Edits to a minibinder against an arrestin-like protein

The binder covered a surface of strands and loops, part charged and part hydrophobic, on an arrestin-like N-terminal domain-containing protein from Chloroflexota. All structures and effects on binding described here were computed, and none came from experiment.

Target sequence: MTTMQFNFRDYRSMYDNTPVFYPGDRVAGQVVIVPDQAVSCRNIRVDVGWYTQGKGDRDREIIHQYIIDVQRLEPGVPVSQQFAADIPTMPYTFSGHLINIIWAVQVTVDIAMRGDINGAGLFIVRPPQKHGID

Starting sequence of the 80-residue binder: MTKEEELNQAFEDLFARVEELGKTDPKSAEKLMEKVEKMKANLDNVAEPVRQIMKILSKLPEDDAMEIMEFLVEVFKKAQ

Modelled complex:
């Protein structure tokens, strides 16, 4: 199985082993991708953003994207990407009945003619403490 | 109040705050109202209107965005 390790920097705290940030912070870190088999791909995309979960369709917003221009991954040989993005004022991470809002760094190994390899490193964006939204 | 009445009140409070935005930024308020109405009209599939609402809010002054988000969170909490 291809492994993906997400190493975040400069987070304010951890909640349940998940890094915590606030709007205006810079989410930054590195992802390290290690395939267990040789993989032919078009590229690897690393997307910093958020997505919805709930009834109906899913949707997402990418605030920054990195493209790793590689076409072949070798078993056991790591490929890495640094990422950084400024967190906008909206949205916050939210868990509810109607909708969940989830922030993540999402990795796609783009494979022609068959399924992509996907992974995600979650992080939490909280509202500023002084606004009364908890 | 019933859960339906609480949800309706949360939407009415949200509409009122968006209308208040319309006094200083009528174009953003109009776009927000459209998306909030779309969300209310189909609570079984809210992903697209929620994403659009967040994009609009991210471009507003922080105080306006935060106040509208507070009302939006109440809608999220009251909906089932």

The binder used its third helix, the loop before it and its fourth helix. These met the target's polar stretch from Lys55 to Glu61 and a hydrophobic patch that included Trp50, Met90, Tyr92, Phe94, Leu98 and Ile99. Each mutant was made from the incumbent, the best design up to that point, and compared with it. Edits always refer to the binder.

1. The M54P, M66Y mutant was predicted to bind far less strongly than the incumbent. Met54 had lain against the target's Trp50 and Pro91, and Met66 against its Tyr92, Pro128 and His131. The mutant could not be placed reliably. Proline within helix 3 may have broken the backbone hydrogen bonding, but the tyrosine could also have contributed.

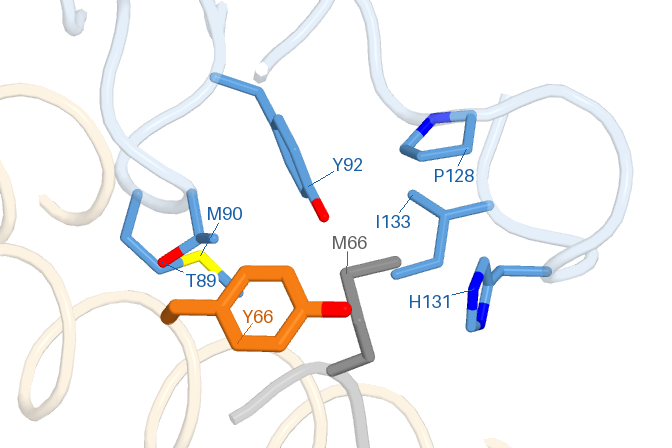
M66Y laid onto the earlier design's pose near target Tyr92, Pro128 and His131, with the old side chain gray, the new one orange and target residues blue. Throughout, dashed lines are the polar contacts of just the one model drawn; some don't hold up in repeat predictions, and the text doesn't count them.

2. For R51W with D63S, the computed call was that binding went down. Arg51 had rested on the target's Trp50 and formed salt bridges with its Asp59 and Glu61, whereas Asp63 only grazed target His131. No dependable pose emerged. Losing the positive charge seemed the likelier cause, though the edits were not separated.

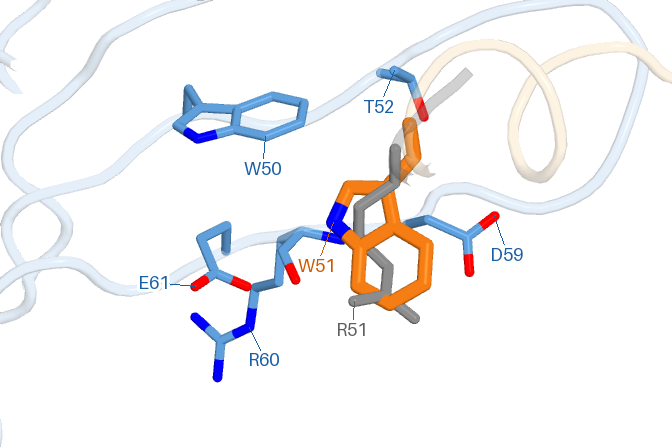
R51W beside target Trp50, Asp59, Arg60 and Glu61.

3. With A47P, the complex was expected to form much less readily. Ala47, near the start of helix 3, had touched the target's Arg58. The mutant's position was uncertain, and that modest contact did not explain so large a loss.

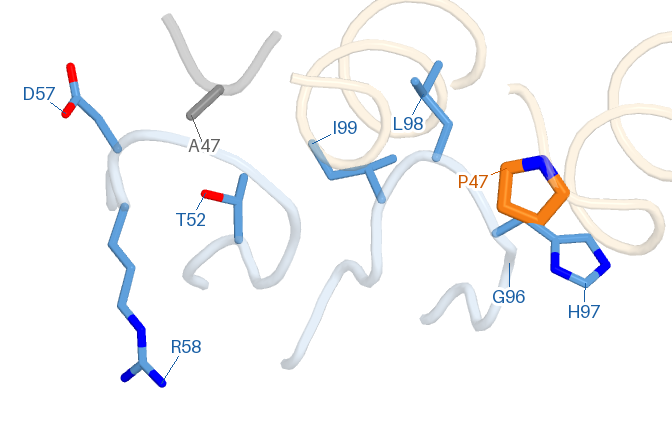
A47P laid onto the earlier design's pose near target Thr52, Asp57 and Arg58.

4. Binding of the N45L mutant was modelled as far weaker than the incumbent's. Asn45, in the binder's loop, had sat against the target's Gly56 and Asp57, hydrogen bonding to both the backbone and side chain of the latter. Leucine's side chain cannot make such bonds, which may be why no convincing pose was found.

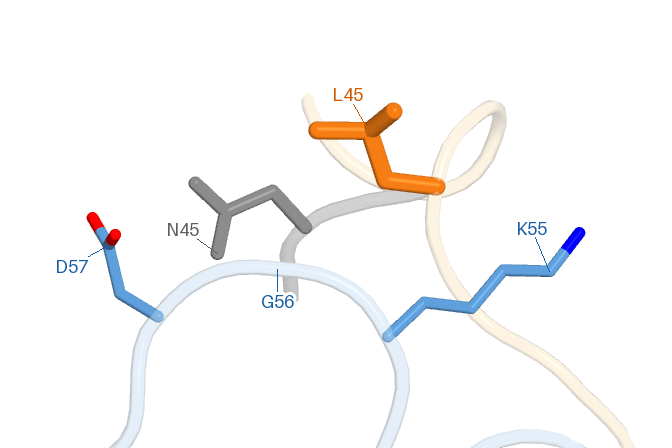
N45L laid onto the earlier design's pose beside target Lys55, Gly56 and Asp57.

5. The prediction for V46I with F76M was a steep fall in binding. Val46 and Phe76 had both met the target's Leu98 and Ile99, and Phe76 also reached its Phe94. The mutant had no trustworthy placement. Both replacements were hydrophobic, so shape probably mattered at one or both positions.

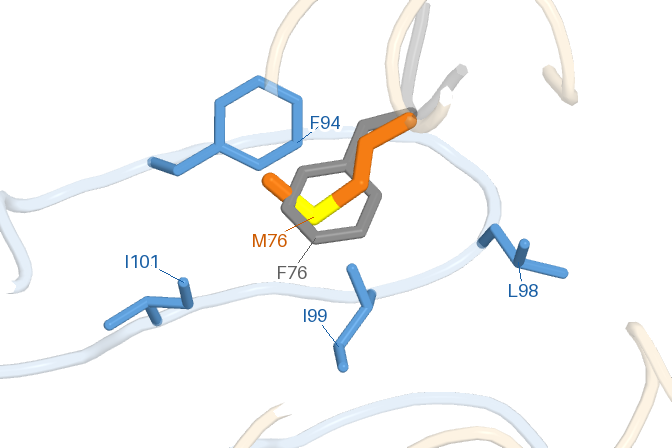
F76M among target Phe94, Leu98, Ile99 and Ile101.

6. Given M69W, the complex was predicted to form much more readily. Met69, on helix 4, had contacted the target's Met90 and Tyr92. Tryptophan kept those partners and extended to Phe94 and Ile101, suggesting that its broad ring covered hydrophobic surface the methionine had left unused. The binder's Glu70 also gained a salt bridge with target Lys130. This mutant became the incumbent.

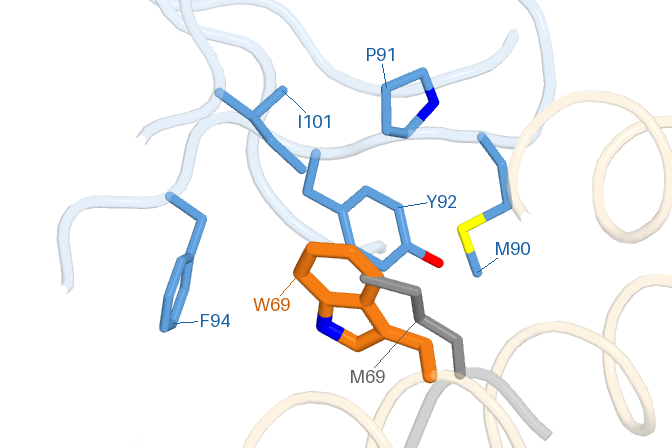
M69W among target Met90, Tyr92, Phe94 and Ile101.

7. The V50T mutant was computed to bind far less strongly than the new incumbent. Valine and threonine both lay against the target's Ile99, so the partner did not change. The two are similar in shape, but threonine has a hydroxyl in place of a methyl, and burying that polar group against a hydrocarbon was probably costly.

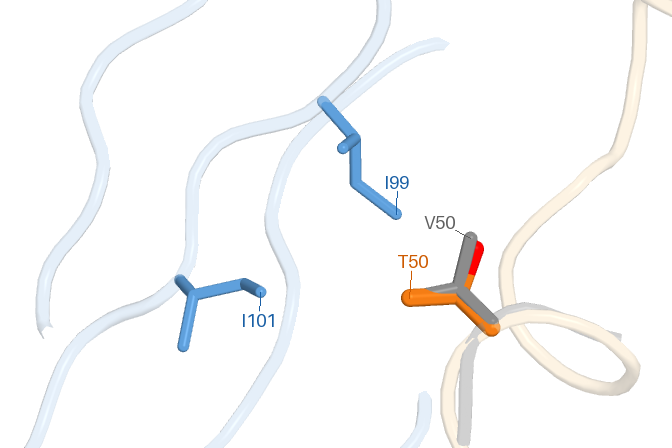
V50T beside target Ile99 and Ile101.

8. For A47P with E48K, predicted binding was sharply down. Pro47 met the target's Thr52 and Asp57, where alanine had met Arg58, and residue 48 only brushed target Asp59 before and after. The binder's Lys55 lost touch with target Glu61, and the salt bridge from binder Glu70 to target Lys130 disappeared. The interface thus changed well beyond the edited sites.

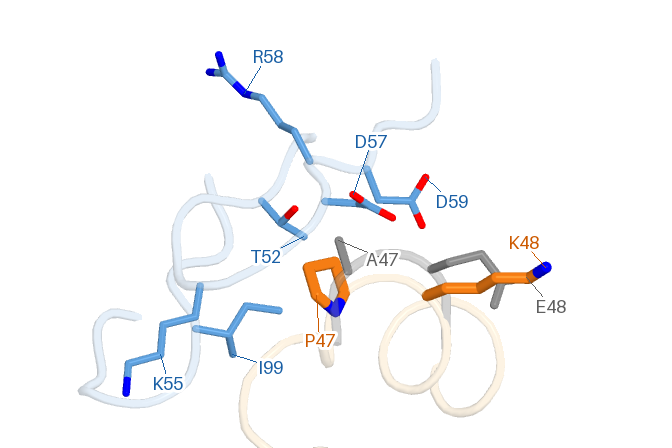
A47P and E48K near target Thr52, Asp57, Arg58 and Asp59.

9. When A47P was made alone in the Trp69 incumbent, the complex was expected to form far less readily. The alanine had again touched target Arg58, and the mutant could not be positioned with confidence. Proline was therefore unfavorable here with or without E48K, although the contacts did not reveal why.

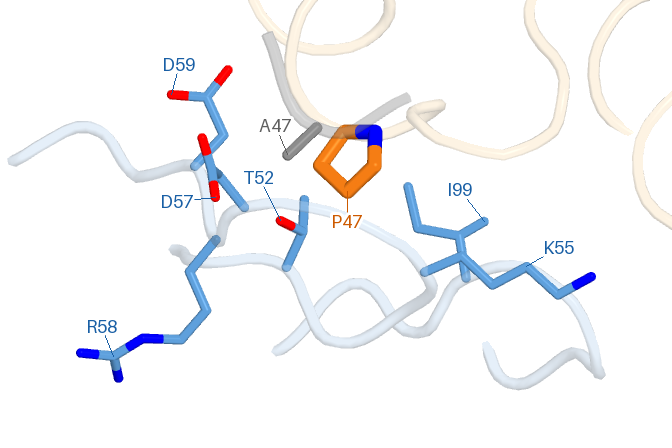
A47P near target Thr52, Asp57 and Arg58.

10. The L43I, A47E mutant was predicted to bind far more strongly than the incumbent. Ile43 settled against the target's Leu98, which Leu43 had by then only skimmed. Glu47 gave up alanine's contact with Arg58 and lay along the target's Thr52, Gln53, Gly54, Gly56, Asp57 and Ile99. It hydrogen bonded to the backbone of Gly54, Lys55 and Gly56, and made a backbone hydrogen bond with Thr52. A carboxylate suits a loop that offers backbone NH groups, which plausibly helped, though neither edit was tested alone.

Elsewhere, the binder's Glu48, Val50 and Met54 gained contact with target Asp59, Thr52 and Ile101, respectively, while its Asn45 let go of target Asp57. Both edits were carried forward in the new incumbent.

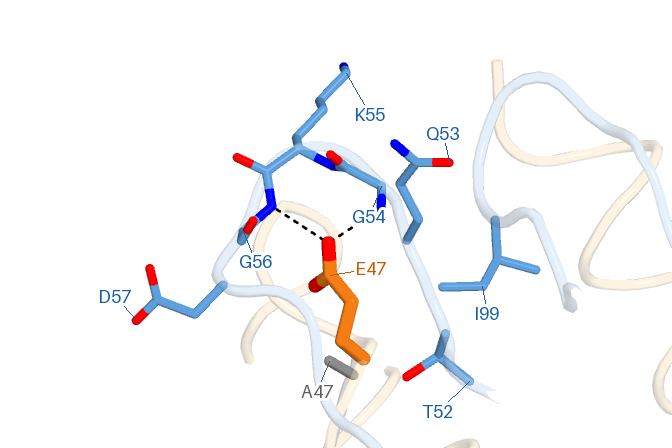
A47E beside the target stretch from Thr52 to Asp57, and Ile99.

11. The computed verdict on L57N with E62F was a large drop in binding. Leu57 had leaned on the target's Met90, while Glu62 scarcely reached its Pro128. No reliable pose was obtained. A polar amide would be a poor partner for methionine, but the added phenylalanine could not be cleared of blame.

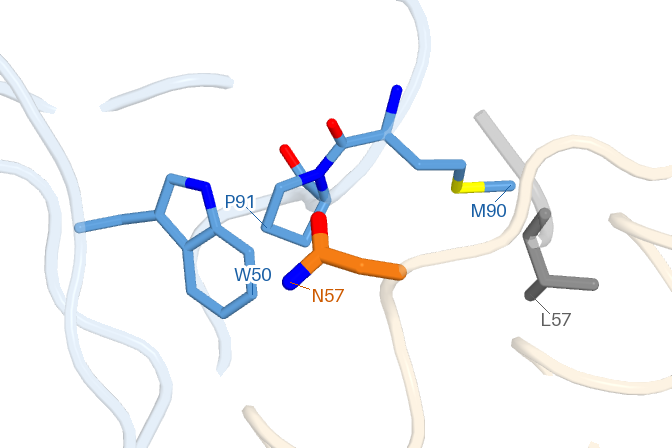
L57N laid onto the earlier design's pose near target Trp50, Met90 and Pro91.

12. After F76L, the complex was modelled as forming much less readily. Leucine still touched the target's Phe94 and Ile99, as phenylalanine had. The binder's Arg51 gained a hydrogen bond to target Thr52, but its Asp44 and Glu47 lost their backbone hydrogen bonds with target Gly56 and Thr52. The larger, flat ring may have been needed to seat the binder against that loop.

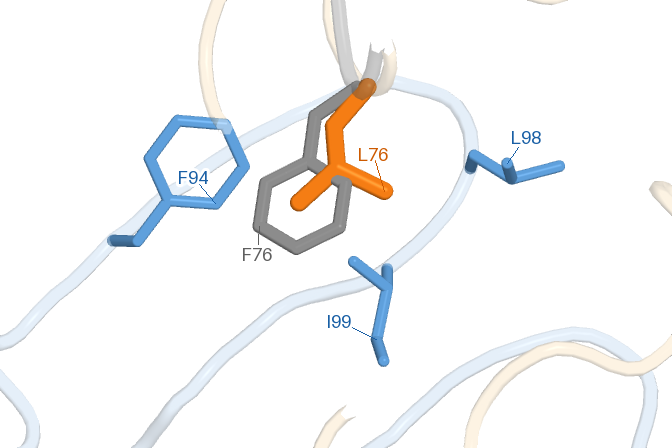
F76L beside target Phe94, Leu98 and Ile99.

13. Binding of the R51M, M54Y mutant was predicted to be far weaker than the incumbent's. Met51 kept arginine's neighbors on the target but could not form its salt bridges with Asp59 and Glu61. Tyr54 retained target Trp50, Pro91 and Ile101 and added Met90, while the binder's Glu47 lost its bond with target Thr52. The extra packing did not rescue the pair, and either the missing charge or the bulkier ring could have been responsible.

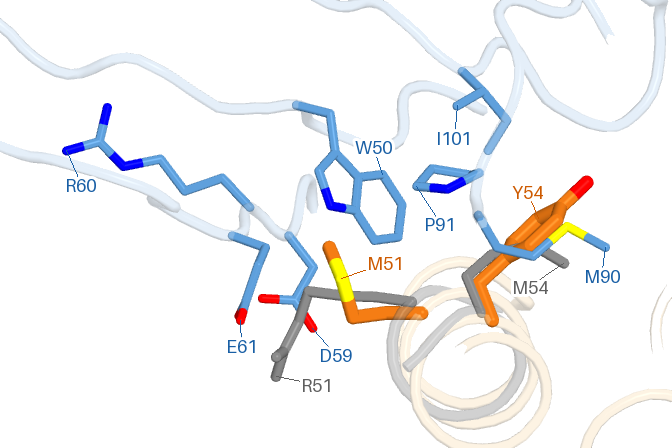
R51M and M54Y near target Trp50, Asp59, Glu61, Met90 and Pro91.

14. For D44E with L57E, the calculation put binding far down. Asp44 had made a salt bridge with the target's Lys55 and a backbone-to-backbone hydrogen bond with its Gly56, and Leu57 had covered its Met90. The mutant's pose was unresolved. One edit lengthened an acid and the other put charge at a hydrophobic contact, and either might have spoiled the fit.

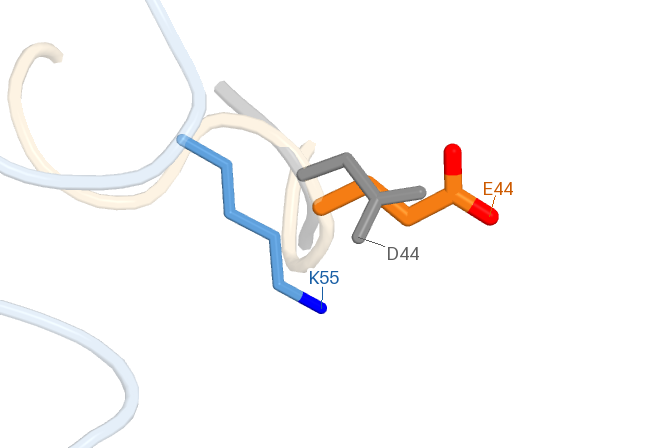
D44E laid onto the earlier design's pose beside target Lys55.

15. With E48L and R51K, the complex was expected to form far less readily. Glu48 had rested against the target's Asp59, and Arg51 had paired with its Asp59 and Glu61. No credible placement was found, although lysine preserved the charge. Arginine's reach and flat guanidinium group may have mattered, but the accompanying leucine left that unproven.

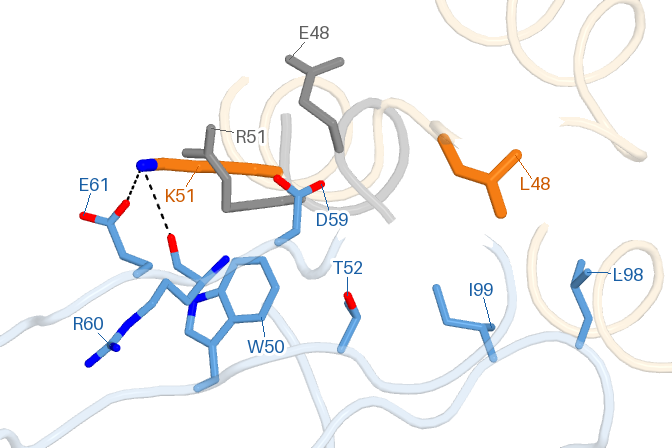
R51K and E48L near target Trp50, Asp59, Arg60 and Glu61.

16. The R51P mutant was computed to bind much less strongly than the incumbent. The pose shifted, leaving Pro51 against the target's Thr52 and Ile99, without arginine's salt bridges to Asp59 and Glu61. The binder's Ile43 lost target Leu98, and its Asp44 lost its bonds to target Lys55 and Gly56. New contacts from binder Asn45 and Glu47 did not compensate. Proline probably both removed an anchor and strained the helix.

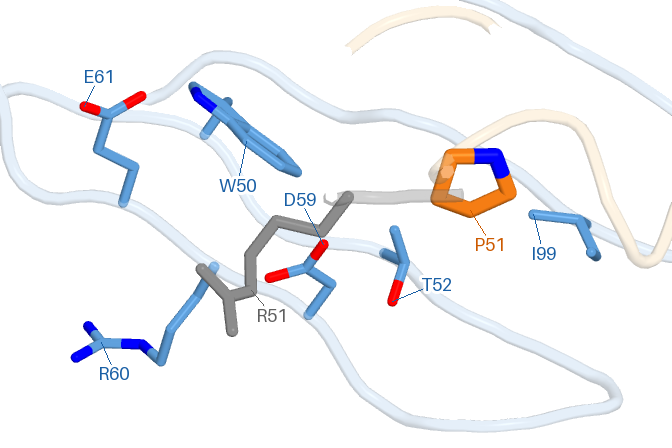
R51P near target Trp50, Thr52, Asp59, Glu61 and Ile99.

17. The call for K55P was a large decline in predicted binding. The binder's Lys55 had formed a salt bridge with the target's Glu61, whereas proline made no consistent contact. Binder Met54 also lost target Ile101, and binder Glu47 lost its bond with target Thr52. The lost charge and a distorted helix 3 were both plausible causes.

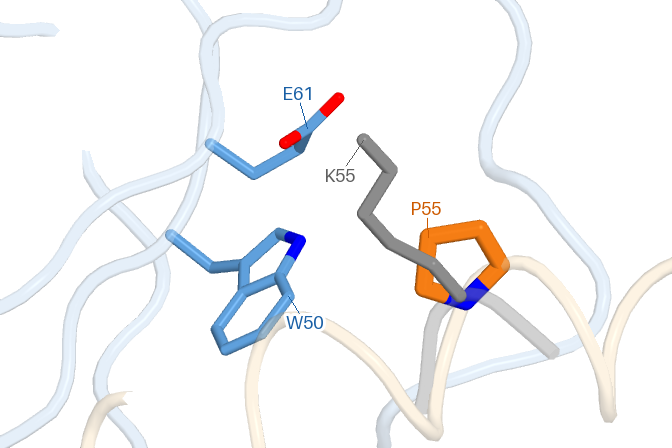
K55P near target Trp50 and Glu61.

18. Given E48K and A79M, the complex was predicted to form less readily. Lys48 touched the target's Asp59 and Met79 its Leu98, just as the original residues had. The binder's Asn45 regained a hydrogen bond to the backbone of target Asp57, and its Val50 met target Ile99. Lysine might have seemed a good match for Asp59, but no salt bridge appeared, and the contacts did not account for the decline.

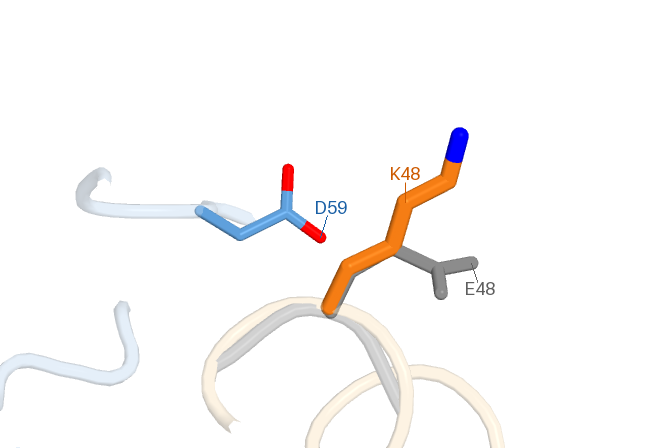
E48K beside target Asp59.

19. The D44L, E62D mutant was modelled as binding far less strongly than the incumbent. Leu44 hardly reached the target's Lys55, and aspartate's salt bridge with it and backbone bond with Gly56 were gone. Residue 62 stayed marginal, grazing target Thr89 instead of Pro128. The binder's Glu47 also lost its hold on target Thr52 and Ile99. Removal of the acid at 44 was the likelier cause, though it was not isolated.

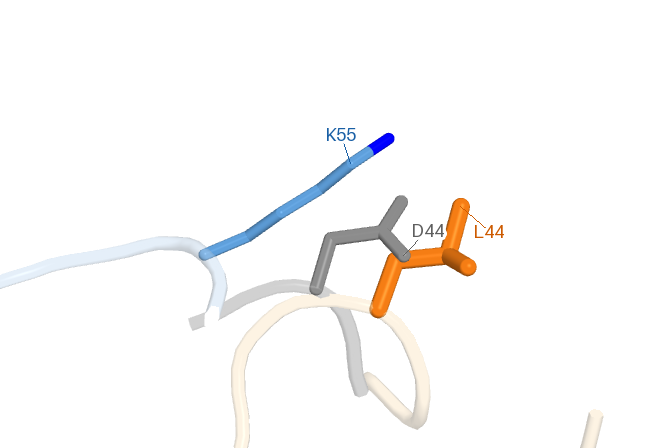
D44L beside target Lys55.

The best design overall was mutant 10, which carried L43I, A47E and M69W. It had a confidently modelled interface and was predicted to bind far more strongly than the starting design.

Final sequence: MTKEEELNQAFEDLFARVEELGKTDPKSAEKLMEKVEKMKANIDNVEEPVRQIMKILSKLPEDDAMEIWEFLVEVFKKAQ

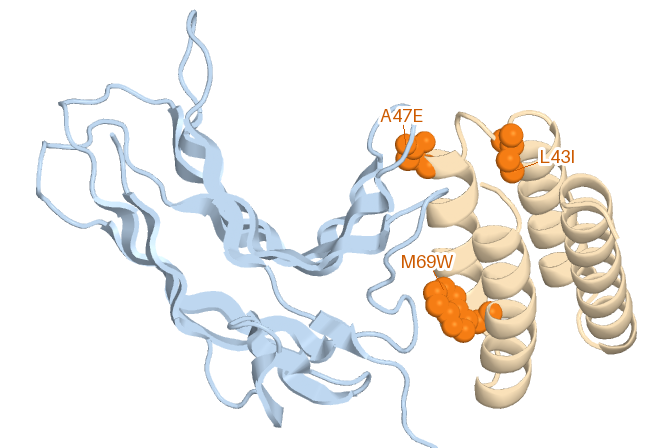
The whole final complex, with the target pale blue, the binder pale orange and side chains that differ from the start shown as orange spheres.

On the target's hydrophobic patch, the predictions favored large aromatics from binder helix 4: tryptophan at 69 across Met90, Tyr92, Phe94 and Ile101, and phenylalanine at 76 against Phe94 and Ile99. They also preferred valine to threonine at binder position 50. The binder's Ile43, Val46, Met54 and Leu57 completed the nonpolar surface, although their individual contributions were not separated.

On the polar side, the favored arrangement had glutamate at binder position 47, introduced together with Ile43, bonding to the target backbone from Gly54 to Gly56, and aspartate at 44 pairing with target Lys55. Arginine at 51 and lysine at 55 met the acidic site formed by target Asp59 and Glu61. The predictions argued against proline at the tested positions in helix 3, leucine in place of Asn45, polar groups at hydrophobic contacts and loss of these charge pairs. Even conservative swaps such as V50T and F76L, which kept their target partners, were computed to cost a great deal of binding.